Optimizing an antibody Fv against an SH3 domain-containing protein from Rhodobiaceae bacterium

Target, SH3 domain-containing protein: MIRTAIPIRPHTWLIAAMLFAAAALLPSGPAHACACCGTYRVINVESWDVLNVRSGPGVSYQIIETLAPDDGCIVRTGERKGNWVRIMAKGITGWVNRKYLQWVP
Starting antibody Fv, VH and VL: VH: QVQLVQSGAEVKKPGSSVKVSCKASGGSLSSQGGVISWVRQAPGQGLEWMGGINTILDITNYAQKFQGRVTITADESTSTAYMELSSLRSEDTAVYYCARLDTGGILDVWGQGTTVTVSS VL: DIQMTQSPSSVSTSVGDRVTITCRASQDVSNNLAWYQQKPGKAPKLLIYDADTLQSGVPSRFSGSGSGTDFTLTISTLQPEDFATYYCQQNKSRPYTFGGGTKVDIK

Folding the sequences together gives this model.
Amino acid sequence: MIRTAIPIRPHTWLIAAMLFAAAALLPSGPAHACACCGTYRVINVESWDVLNVRSGPGVSYQIIETLAPDDGCIVRTGERKGNWVRIMAKGITGWVNRKYLQWVP
Amino acid sequence: QVQLVQSGAEVKKPGSSVKVSCKASGGSLSSQGGVISWVRQAPGQGLEWMGGINTILDITNYAQKFQGRVTITADESTSTAYMELSSLRSEDTAVYYCARLDTGGILDVWGQGTTVTVSS
Amino acid sequence: DIQMTQSPSSVSTSVGDRVTITCRASQDVSNNLAWYQQKPGKAPKLLIYDADTLQSGVPSRFSGSGSGTDFTLTISTLQPEDFATYYCQQNKSRPYTFGGGTKVDIK
Repeated sequence: MIRTAIPIRPHTWLIAAMLFAAAALLPSGPAHACACCGTYRVINVESWDVLNVRSGPGVSYQIIETLAPDDGCIVRTGERKGNWVRIMAKGITGWVNRKYLQWVP
Repeated sequence: QVQLVQSGAEVKKPGSSVKVSCKASGGSLSSQGGVISWVRQAPGQGLEWMGGINTILDITNYAQKFQGRVTITADESTSTAYMELSSLRSEDTAVYYCARLDTGGILDVWGQGTTVTVSS
Repeated sequence: DIQMTQSPSSVSTSVGDRVTITCRASQDVSNNLAWYQQKPGKAPKLLIYDADTLQSGVPSRFSGSGSGTDFTLTISTLQPEDFATYYCQQNKSRPYTFGGGTKVDIK
């Protein structure tokens, strides 16, 4: 009774196994949309309105940019005065009221 | 420094229309936040929000009371917003203001007002 | 629509007096309340936003307080230039409704 295990060319099998292993490392469950995790998004702005970004912490400061009601990937820079916080978005820095921001974990 | 300058006073007959202009100085409408609202004040009365336009998103919004009679438009090339009120009645006699709407409905810059008188 | 009830409708007062104006919303507006001053023949001017935040250039004798449904504008020491009509406005939801106004007149 001769049991012969003939090894197939090992480099061919290793390449195939590595390709399957790489595919198995991809997420197999429901994909979580995490495009802007760890940043802020705009909230509490009506769909017809915009979030004004100001040059300083208040309504009296010049409007320097606007954000849409569904904009995300907003980074706080750490400065704060009252309810106003400094942010970076659209390649600029400016001030918004923090009531219009929501953290996205 | 933003200023809103409105067109001059108008005297109109019942059933006609009026179109009031509101020009932003010191920058375009979109560079000023892009939202212009209209508020009216009848003689001896309070203030009434009529609607507005977002020039960045090109969206208009009207208070239900004025839906169907008011048309709000803007021309970015001239930095001018317009409010047209049709089928005028005597109770439409009022001062009409344009105002810049900051986020959430705060009216932080106002035009000087345009008196519209509707009489036969 | 959110109804804004403002009181008193008028007050007759003297320079140096403390003036208190109240505003009540028919439903919760959180801090989404602004105060405006209007002088005869002039456009309204923003005084206070977010219920208690003074607009730049507004004298410190003006103050705002309250949240939810009950709000107060206070002029601590009335000056001659403060004789005007004052309006509250809710900015929580459209239509952005105003109070009926309070006329502050010289006694």

Residues are numbered sequentially along each chain shown. H: and L: mark the antibody's heavy and light chains, and residues without a prefix are called target residues. Everything said here about structure and binding was computed, and none of it was measured.

The site combined a greasy surface with scattered charges. Target Trp48 was its broadest feature, with Val50, Val59 and Ile63 adding smaller nonpolar patches, while target Glu46, Arg54 and Lys99 supplied charge. In the starting design, H:Val35, H:Trp49, H:Ile59, H:Asn61 and H:Leu101 all packed against target Trp48. The heavy chain's third loop ran along target residues 49 to 54, and the light chain covered target Val59, Trp84 and Lys99. Each step below was compared with the incumbent, the best design up to that point.

Step 1 combined four substitutions: H:Ile56 to Leu, H:Asp102 to Ser, H:Thr103 to Ile and L:Asp50 to Phe. The variant ranked far worse, and the incumbent stayed. H:Thr103 had used its side chain to hydrogen-bond to the backbone of target Val50 and Asn52, while H:Asp102 and L:Asp50 had formed salt bridges with target Arg54 and Lys99. H:Ile56 had packed on target Thr66. The new contacts could not be read, because the variant was not placed reliably. Losing polar and charged groups probably hurt, but the four changes cannot be separated.

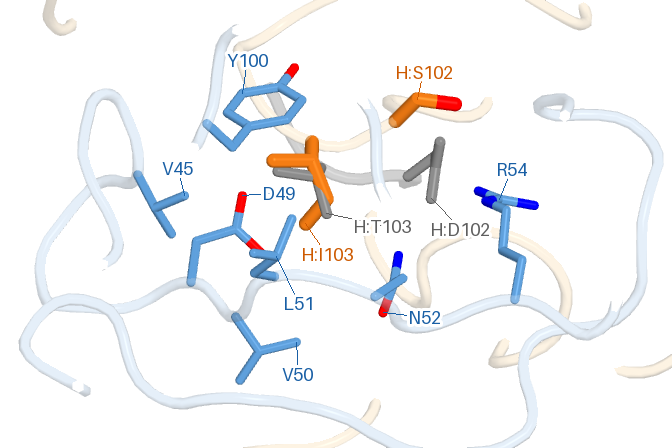
H:Thr103 to Ile and H:Asp102 to Ser, with old side chains in gray, new ones in orange and target Val45, Asp49, Val50, Leu51, Asn52, Arg54 and Tyr100 in blue. Each close-up shows one of several predicted models, with close polar atoms joined by dashes; the description keeps to bonds found in a majority of the models.

Step 2 tried L:Asn32 to Asp, in the light chain's first loop. It ranked about the same, so the incumbent was kept. Asn had hydrogen-bonded to target Lys99, and Asp made a salt bridge with it instead. Opposite charges suit each other, but H:Asp102 also lost its packing on target Val59, which may have offset any benefit.

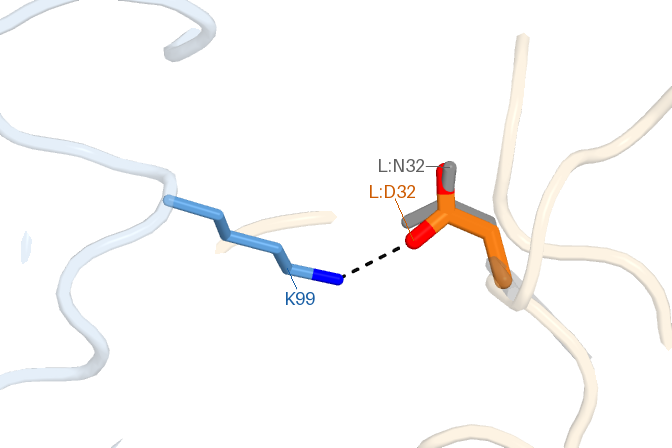
L:Asn32 to Asp, shown with target Lys99.

Step 3 was a single substitution, L:Tyr49 to Phe, at a framework position. This variant was predicted to bind far more weakly and was set aside. Tyr had hydrogen-bonded to the backbone of target Val59 while packing on Val59 and Trp84. Phe keeps the aromatic ring and loses only the hydroxyl, so that polar group was probably essential here, although the variant's own pose was too uncertain to show what replaced it.

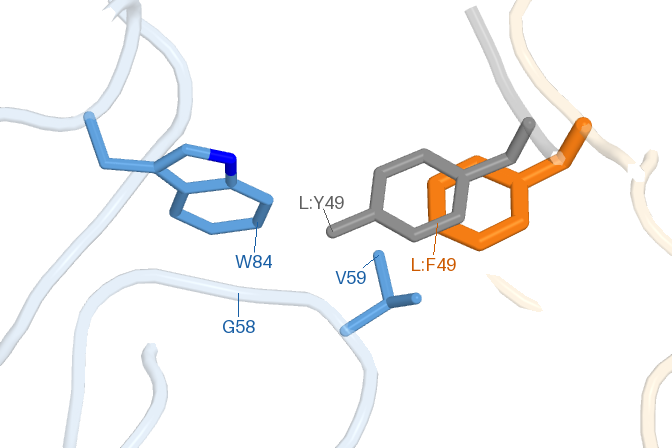
L:Tyr49 to Phe, shown with target Gly58, Val59 and Trp84.

Step 4 changed H:Val35 to Ile, in the heavy chain's first loop. No real difference in rank resulted, and the incumbent stayed. Val had packed on target Trp48; Ile did so too and also reached target Asp49. Both side chains are nonpolar and close in size, which probably explains the tie.

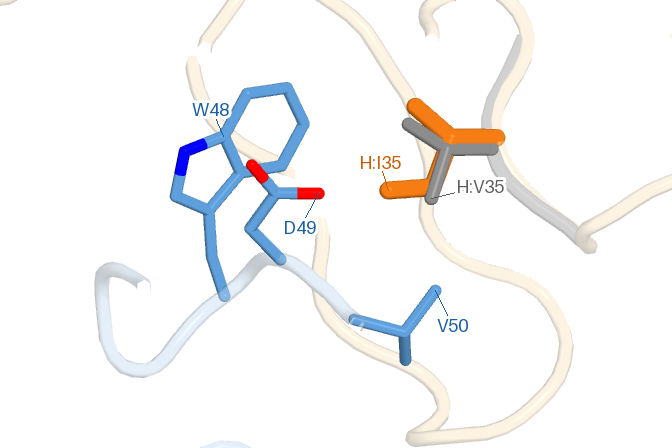
H:Val35 to Ile, shown with target Trp48, Asp49 and Val50.

Step 5 paired H:Leu101 to Tyr with L:Tyr49 to Arg. The pair ranked far worse and was not carried forward. H:Leu101 had packed on target Trp48, and L:Tyr49 had held target Val59 and Trp84 as before. Neither replacement was placed with confidence. Arg lacks the aromatic ring and hydroxyl of Tyr, and the result agrees with step 3, but the share owed to H:Leu101 to Tyr remains unknown.

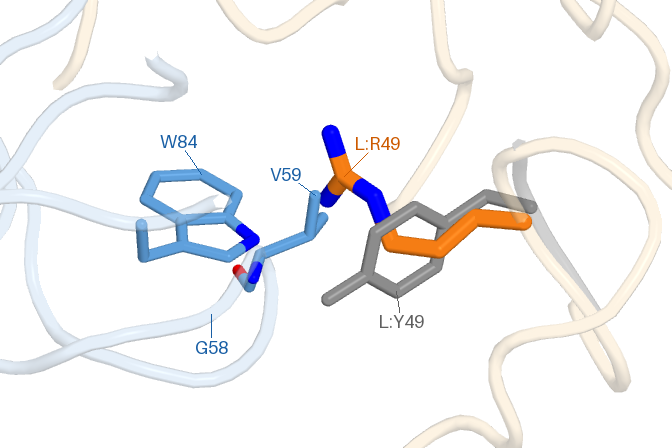
L:Tyr49 to Arg, laid onto the earlier design's pose, with target Gly58, Val59 and Trp84.

Step 6 brought together H:Leu57 to Asn, H:Asp102 to Thr, H:Gly104 to Arg and L:Asp50 to Met. Again the variant ranked far worse, leaving the incumbent in place. H:Leu57 had packed on target Val50, and the backbone of H:Gly104 had hydrogen-bonded to target Asp49. The two Asp residues had made their salt bridges with target Arg54 and Lys99. No trustworthy pose emerged for the variant. Two lost negative charges and a bulky Arg in place of Gly are all plausible causes, and the step does not choose among them.

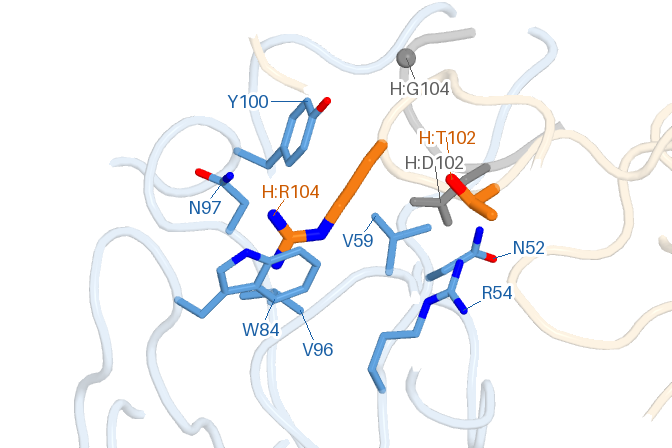
H:Asp102 to Thr and H:Gly104 to Arg, laid onto the earlier design's pose, with target Asn52, Arg54, Val59, Trp84, Val96, Asn97 and Tyr100.

Step 7 made four heavy-chain substitutions: H:Gln32 to Asn, H:Gly34 to Ala, H:Val35 to Ile and H:Leu57 to Arg. Together they ranked better, and the variant became the incumbent. H:Ala34 now packed on target Val50, where Gly had made no steady contact. H:Arg57 gave up Leu's packing on Val50 for a side-chain hydrogen bond to the backbone of target Ser47. H:Ile35 touched target Trp48 and Asp49, while residue 32 stayed only loosely near target Ile63. The added methyl and the new polar contact may have helped. H:Val35 to Ile had made no difference alone, and the other three were never isolated.

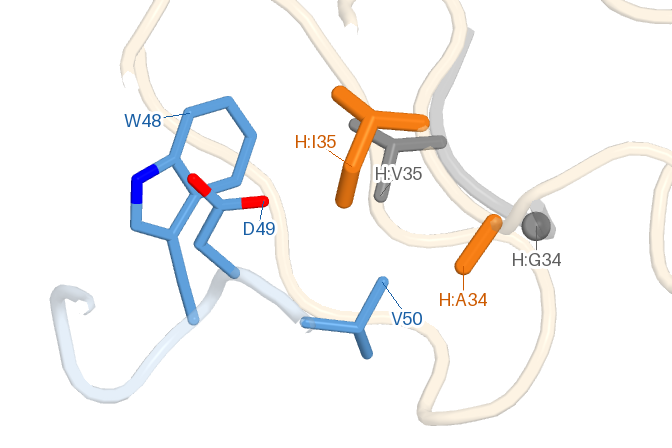
H:Val35 to Ile and H:Gly34 to Ala, shown with target Trp48, Asp49 and Val50.

Step 8 joined H:Leu107 to Phe with L:Asn32 to Asp. This variant was predicted to bind more tightly and was carried forward. L:Asp32 again exchanged a hydrogen bond to target Lys99 for a salt bridge, and H:Thr103 gained packing on target Val50. Residue H:107 had no steady target contact before or after. The contacts do not settle the cause: the light-chain change had tied when tried alone on the starting design, and the Phe was never tested by itself.

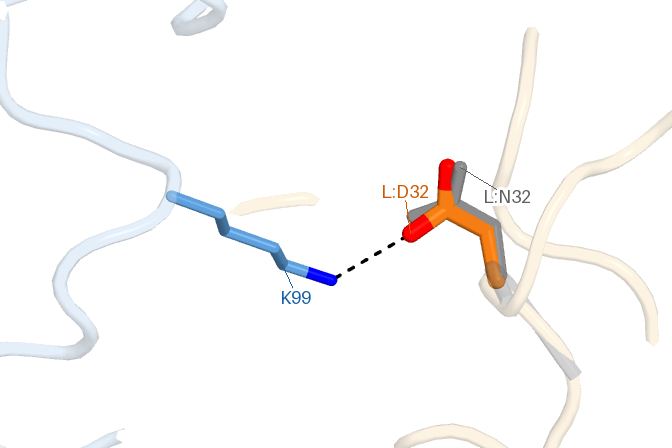
L:Asn32 to Asp, shown with target Lys99.

Step 9 replaced H:Asp102 with Ala. The single substitution ranked better and entered the incumbent. Asp had hydrogen-bonded to target Asn52 and bridged to Arg54, whereas Ala made only slight contact there. Meanwhile H:Thr103 gained hydrogen bonds to target Asn52 from both its backbone and its side chain, though it lost its packing on Val50. The smaller, uncharged Ala may have let its neighbor engage Asn52 more fully, with H:Asp108 still available to pair with Arg54.

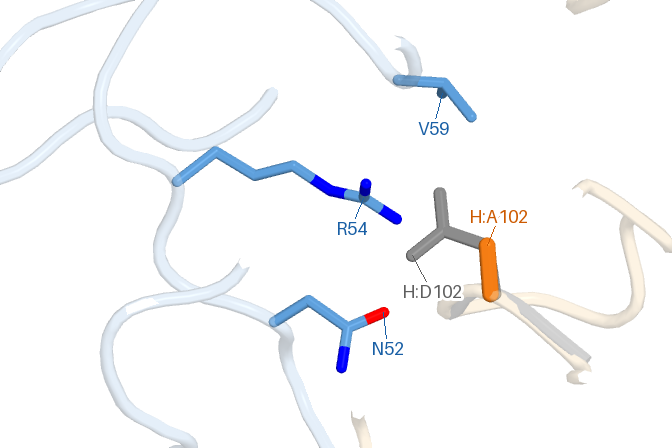
H:Asp102 to Ala, shown with target Asn52, Arg54 and Val59.

Step 10 tested H:Asn61 to Trp, in the heavy chain's second loop. It ranked worse, and the incumbent was retained. Asn had packed on target Trp48, but the new Trp found no steady target contact. H:Trp49 also lost its packing on Trp48, H:Ala34 lost Val50, and L:Tyr49 lost a hydrogen bond to target Trp84; new packing of L:Tyr96 on Trp48 did not make up for this. The large ring was probably too bulky for the space.

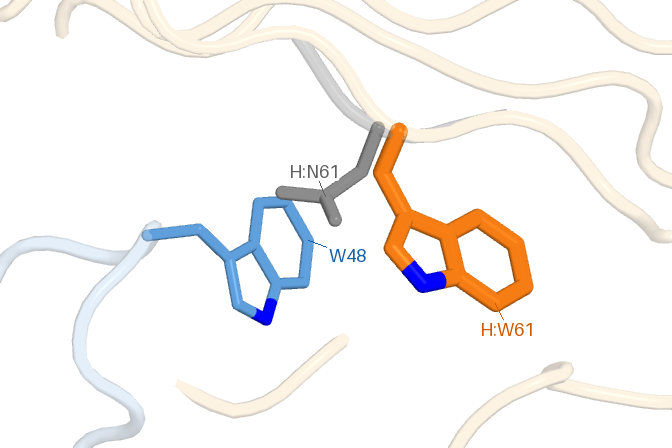
H:Asn61 to Trp, shown with target Trp48.

Step 11 combined H:Leu101 to Ile, H:Gly104 to Ala, L:Tyr49 to Leu and L:Ser93 to Ala. The result ranked far worse and was dropped. H:Ile101 still packed on target Trp48, and residue L:93 stayed at the margin near Glu46. At H:104, the backbone hydrogen bond to target Asp49 gave way to packing on Tyr100. L:Leu49 kept contact with Val59 but lost the hydrogen bonds to Val59 and Trp84, and H:Thr103 lost several of its own. Leu has no hydroxyl, so L:Tyr49 to Leu is a likely contributor given step 3, without being proven the sole cause.

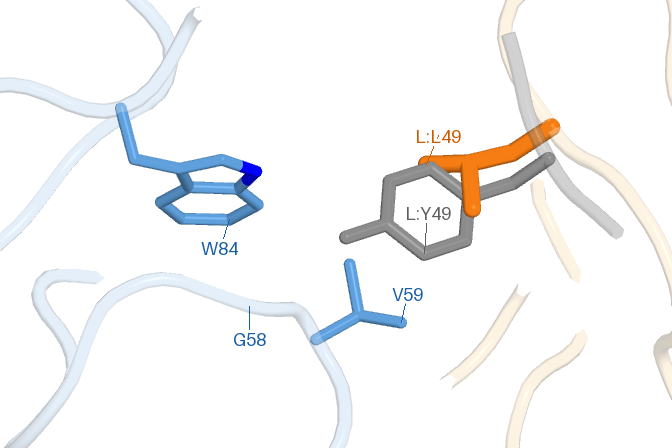
L:Tyr49 to Leu, shown with target Gly58, Val59 and Trp84.

Step 12 paired H:Gly52 to Asp with H:Arg100 to Lys. Its predicted binding was far weaker, so the incumbent held. H:Gly52 had sat at the edge of target Trp48, while H:Arg100 had packed on target Ile63 despite lying near the like-charged Arg54. The variant had no dependable pose. Since Lys keeps the positive charge, the new negative charge beside an aromatic residue may have mattered more, but the pair was not split.

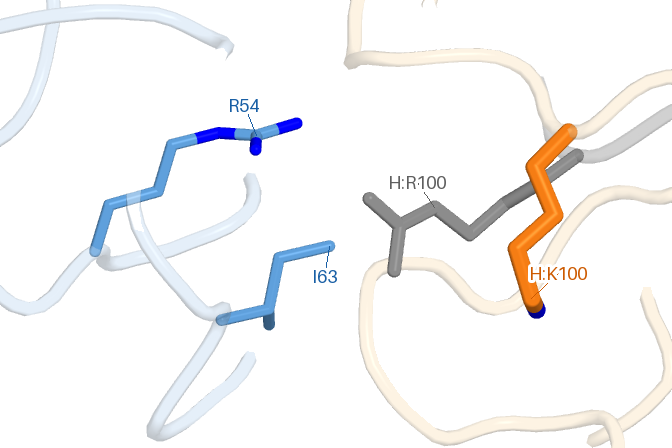
H:Arg100 to Lys, shown with target Arg54 and Ile63.

Step 13 changed H:Ile35 to Pro. The variant ranked worse and was not kept. Pro still packed on target Trp48, yet H:Ala34 lost its contact with Val50 and H:Arg100 lost its packing on Ile63. Unlike Val or Ile, Pro ties its side chain back to the backbone, and that stiffness may have disturbed the neighbors.

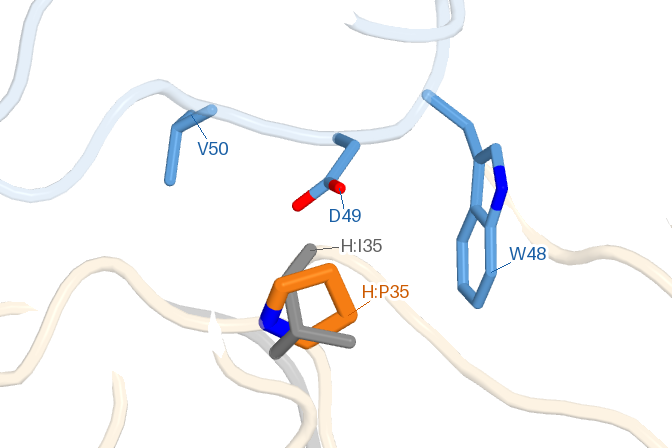
H:Ile35 to Pro, shown with target Trp48, Asp49 and Val50.

Step 14 swapped L:Gln55 for Leu, in the light chain's second loop. The two ranked about equally, and the incumbent stayed. Both side chains packed on target Val59 and Ser60, so the polar amide of Gln was apparently not needed.

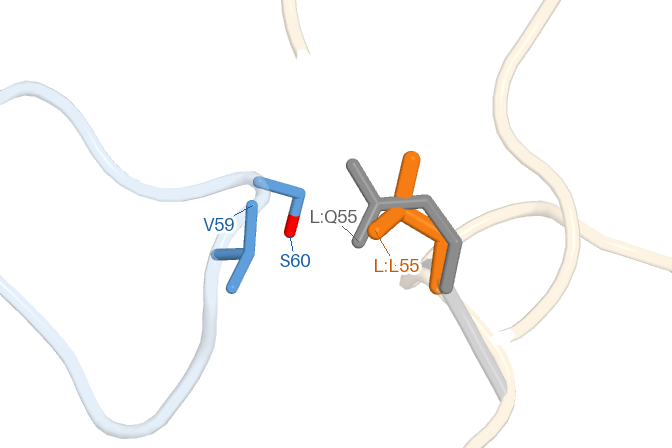
L:Gln55 to Leu, shown with target Val59 and Ser60.

Step 15 put together H:Gly33 to Ala, H:Arg57 to Ile, H:Gly104 to Phe and H:Asp108 to Glu. It ranked far worse, and the incumbent remained. H:Gly33 had lain lightly against several target residues, H:Arg57 had hydrogen-bonded to the backbone of Ser47, H:Gly104 had used its backbone to bond Asp49, and H:Asp108 had bridged to Arg54. None of the replacements was placed reliably. Phe is far larger than Gly and may have been too big for that close contact, but the blame cannot be assigned.

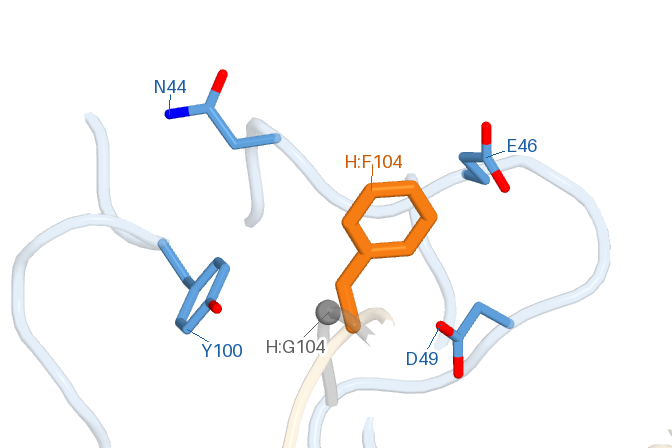
H:Gly104 to Phe, shown with target Asn44, Glu46, Asp49 and Tyr100.

The overall best was therefore the design from step 9, predicted to bind far more tightly than the start. It carried H:Asn32, H:Ala34, H:Ile35, H:Arg57, H:Ala102, H:Phe107 and L:Asp32.

Final design, VH and VL: VH: QVQLVQSGAEVKKPGSSVKVSCKASGGSLSSNGAIISWVRQAPGQGLEWMGGINTIRDITNYAQKFQGRVTITADESTSTAYMELSSLRSEDTAVYYCARLATGGIFDVWGQGTTVTVSS VL: DIQMTQSPSSVSTSVGDRVTITCRASQDVSNDLAWYQQKPGKAPKLLIYDADTLQSGVPSRFSGSGSGTDFTLTISTLQPEDFATYYCQQNKSRPYTFGGGTKVDIK

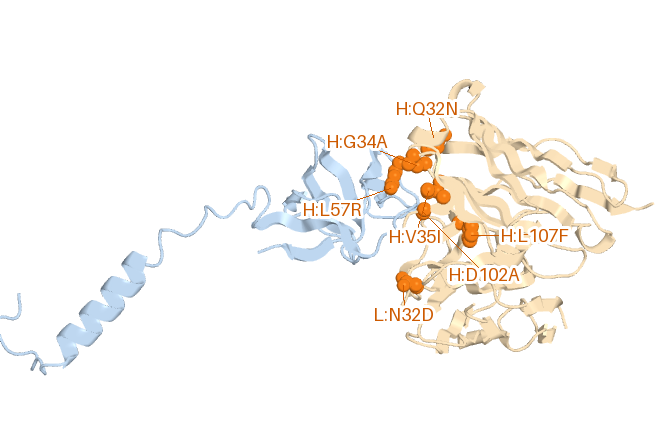
The whole final complex, with the target in pale blue, the binder in pale orange and the side chains that differ from the start as orange spheres.

For this target, the predictions favored a nonpolar heavy-chain surface against target Trp48. Val or Ile served equally at H:35, while Pro did not; H:61 favored the modest Asn over a bulky Trp. The clearest requirement was Tyr at L:49, where removing the hydroxyl alone was very costly and every other replacement came in a failed group. Gln and Leu were interchangeable at L:55. An acidic residue at L:32 suited target Lys99, but showed no gain by itself.

In the heavy chain's third loop, small Ala at H:102 was favored over Asp, with H:Thr103 supplying hydrogen bonds. Keeping Thr at H:103, Gly at H:104, and Asp at H:108 and L:50 looks prudent, though changes there were only tried in groups. Arg at H:57 came with an improvement, also in a group. The main things to avoid are nonpolar or charged replacements for L:Tyr49, oversized side chains at H:61 and, more tentatively, any side chain at H:104.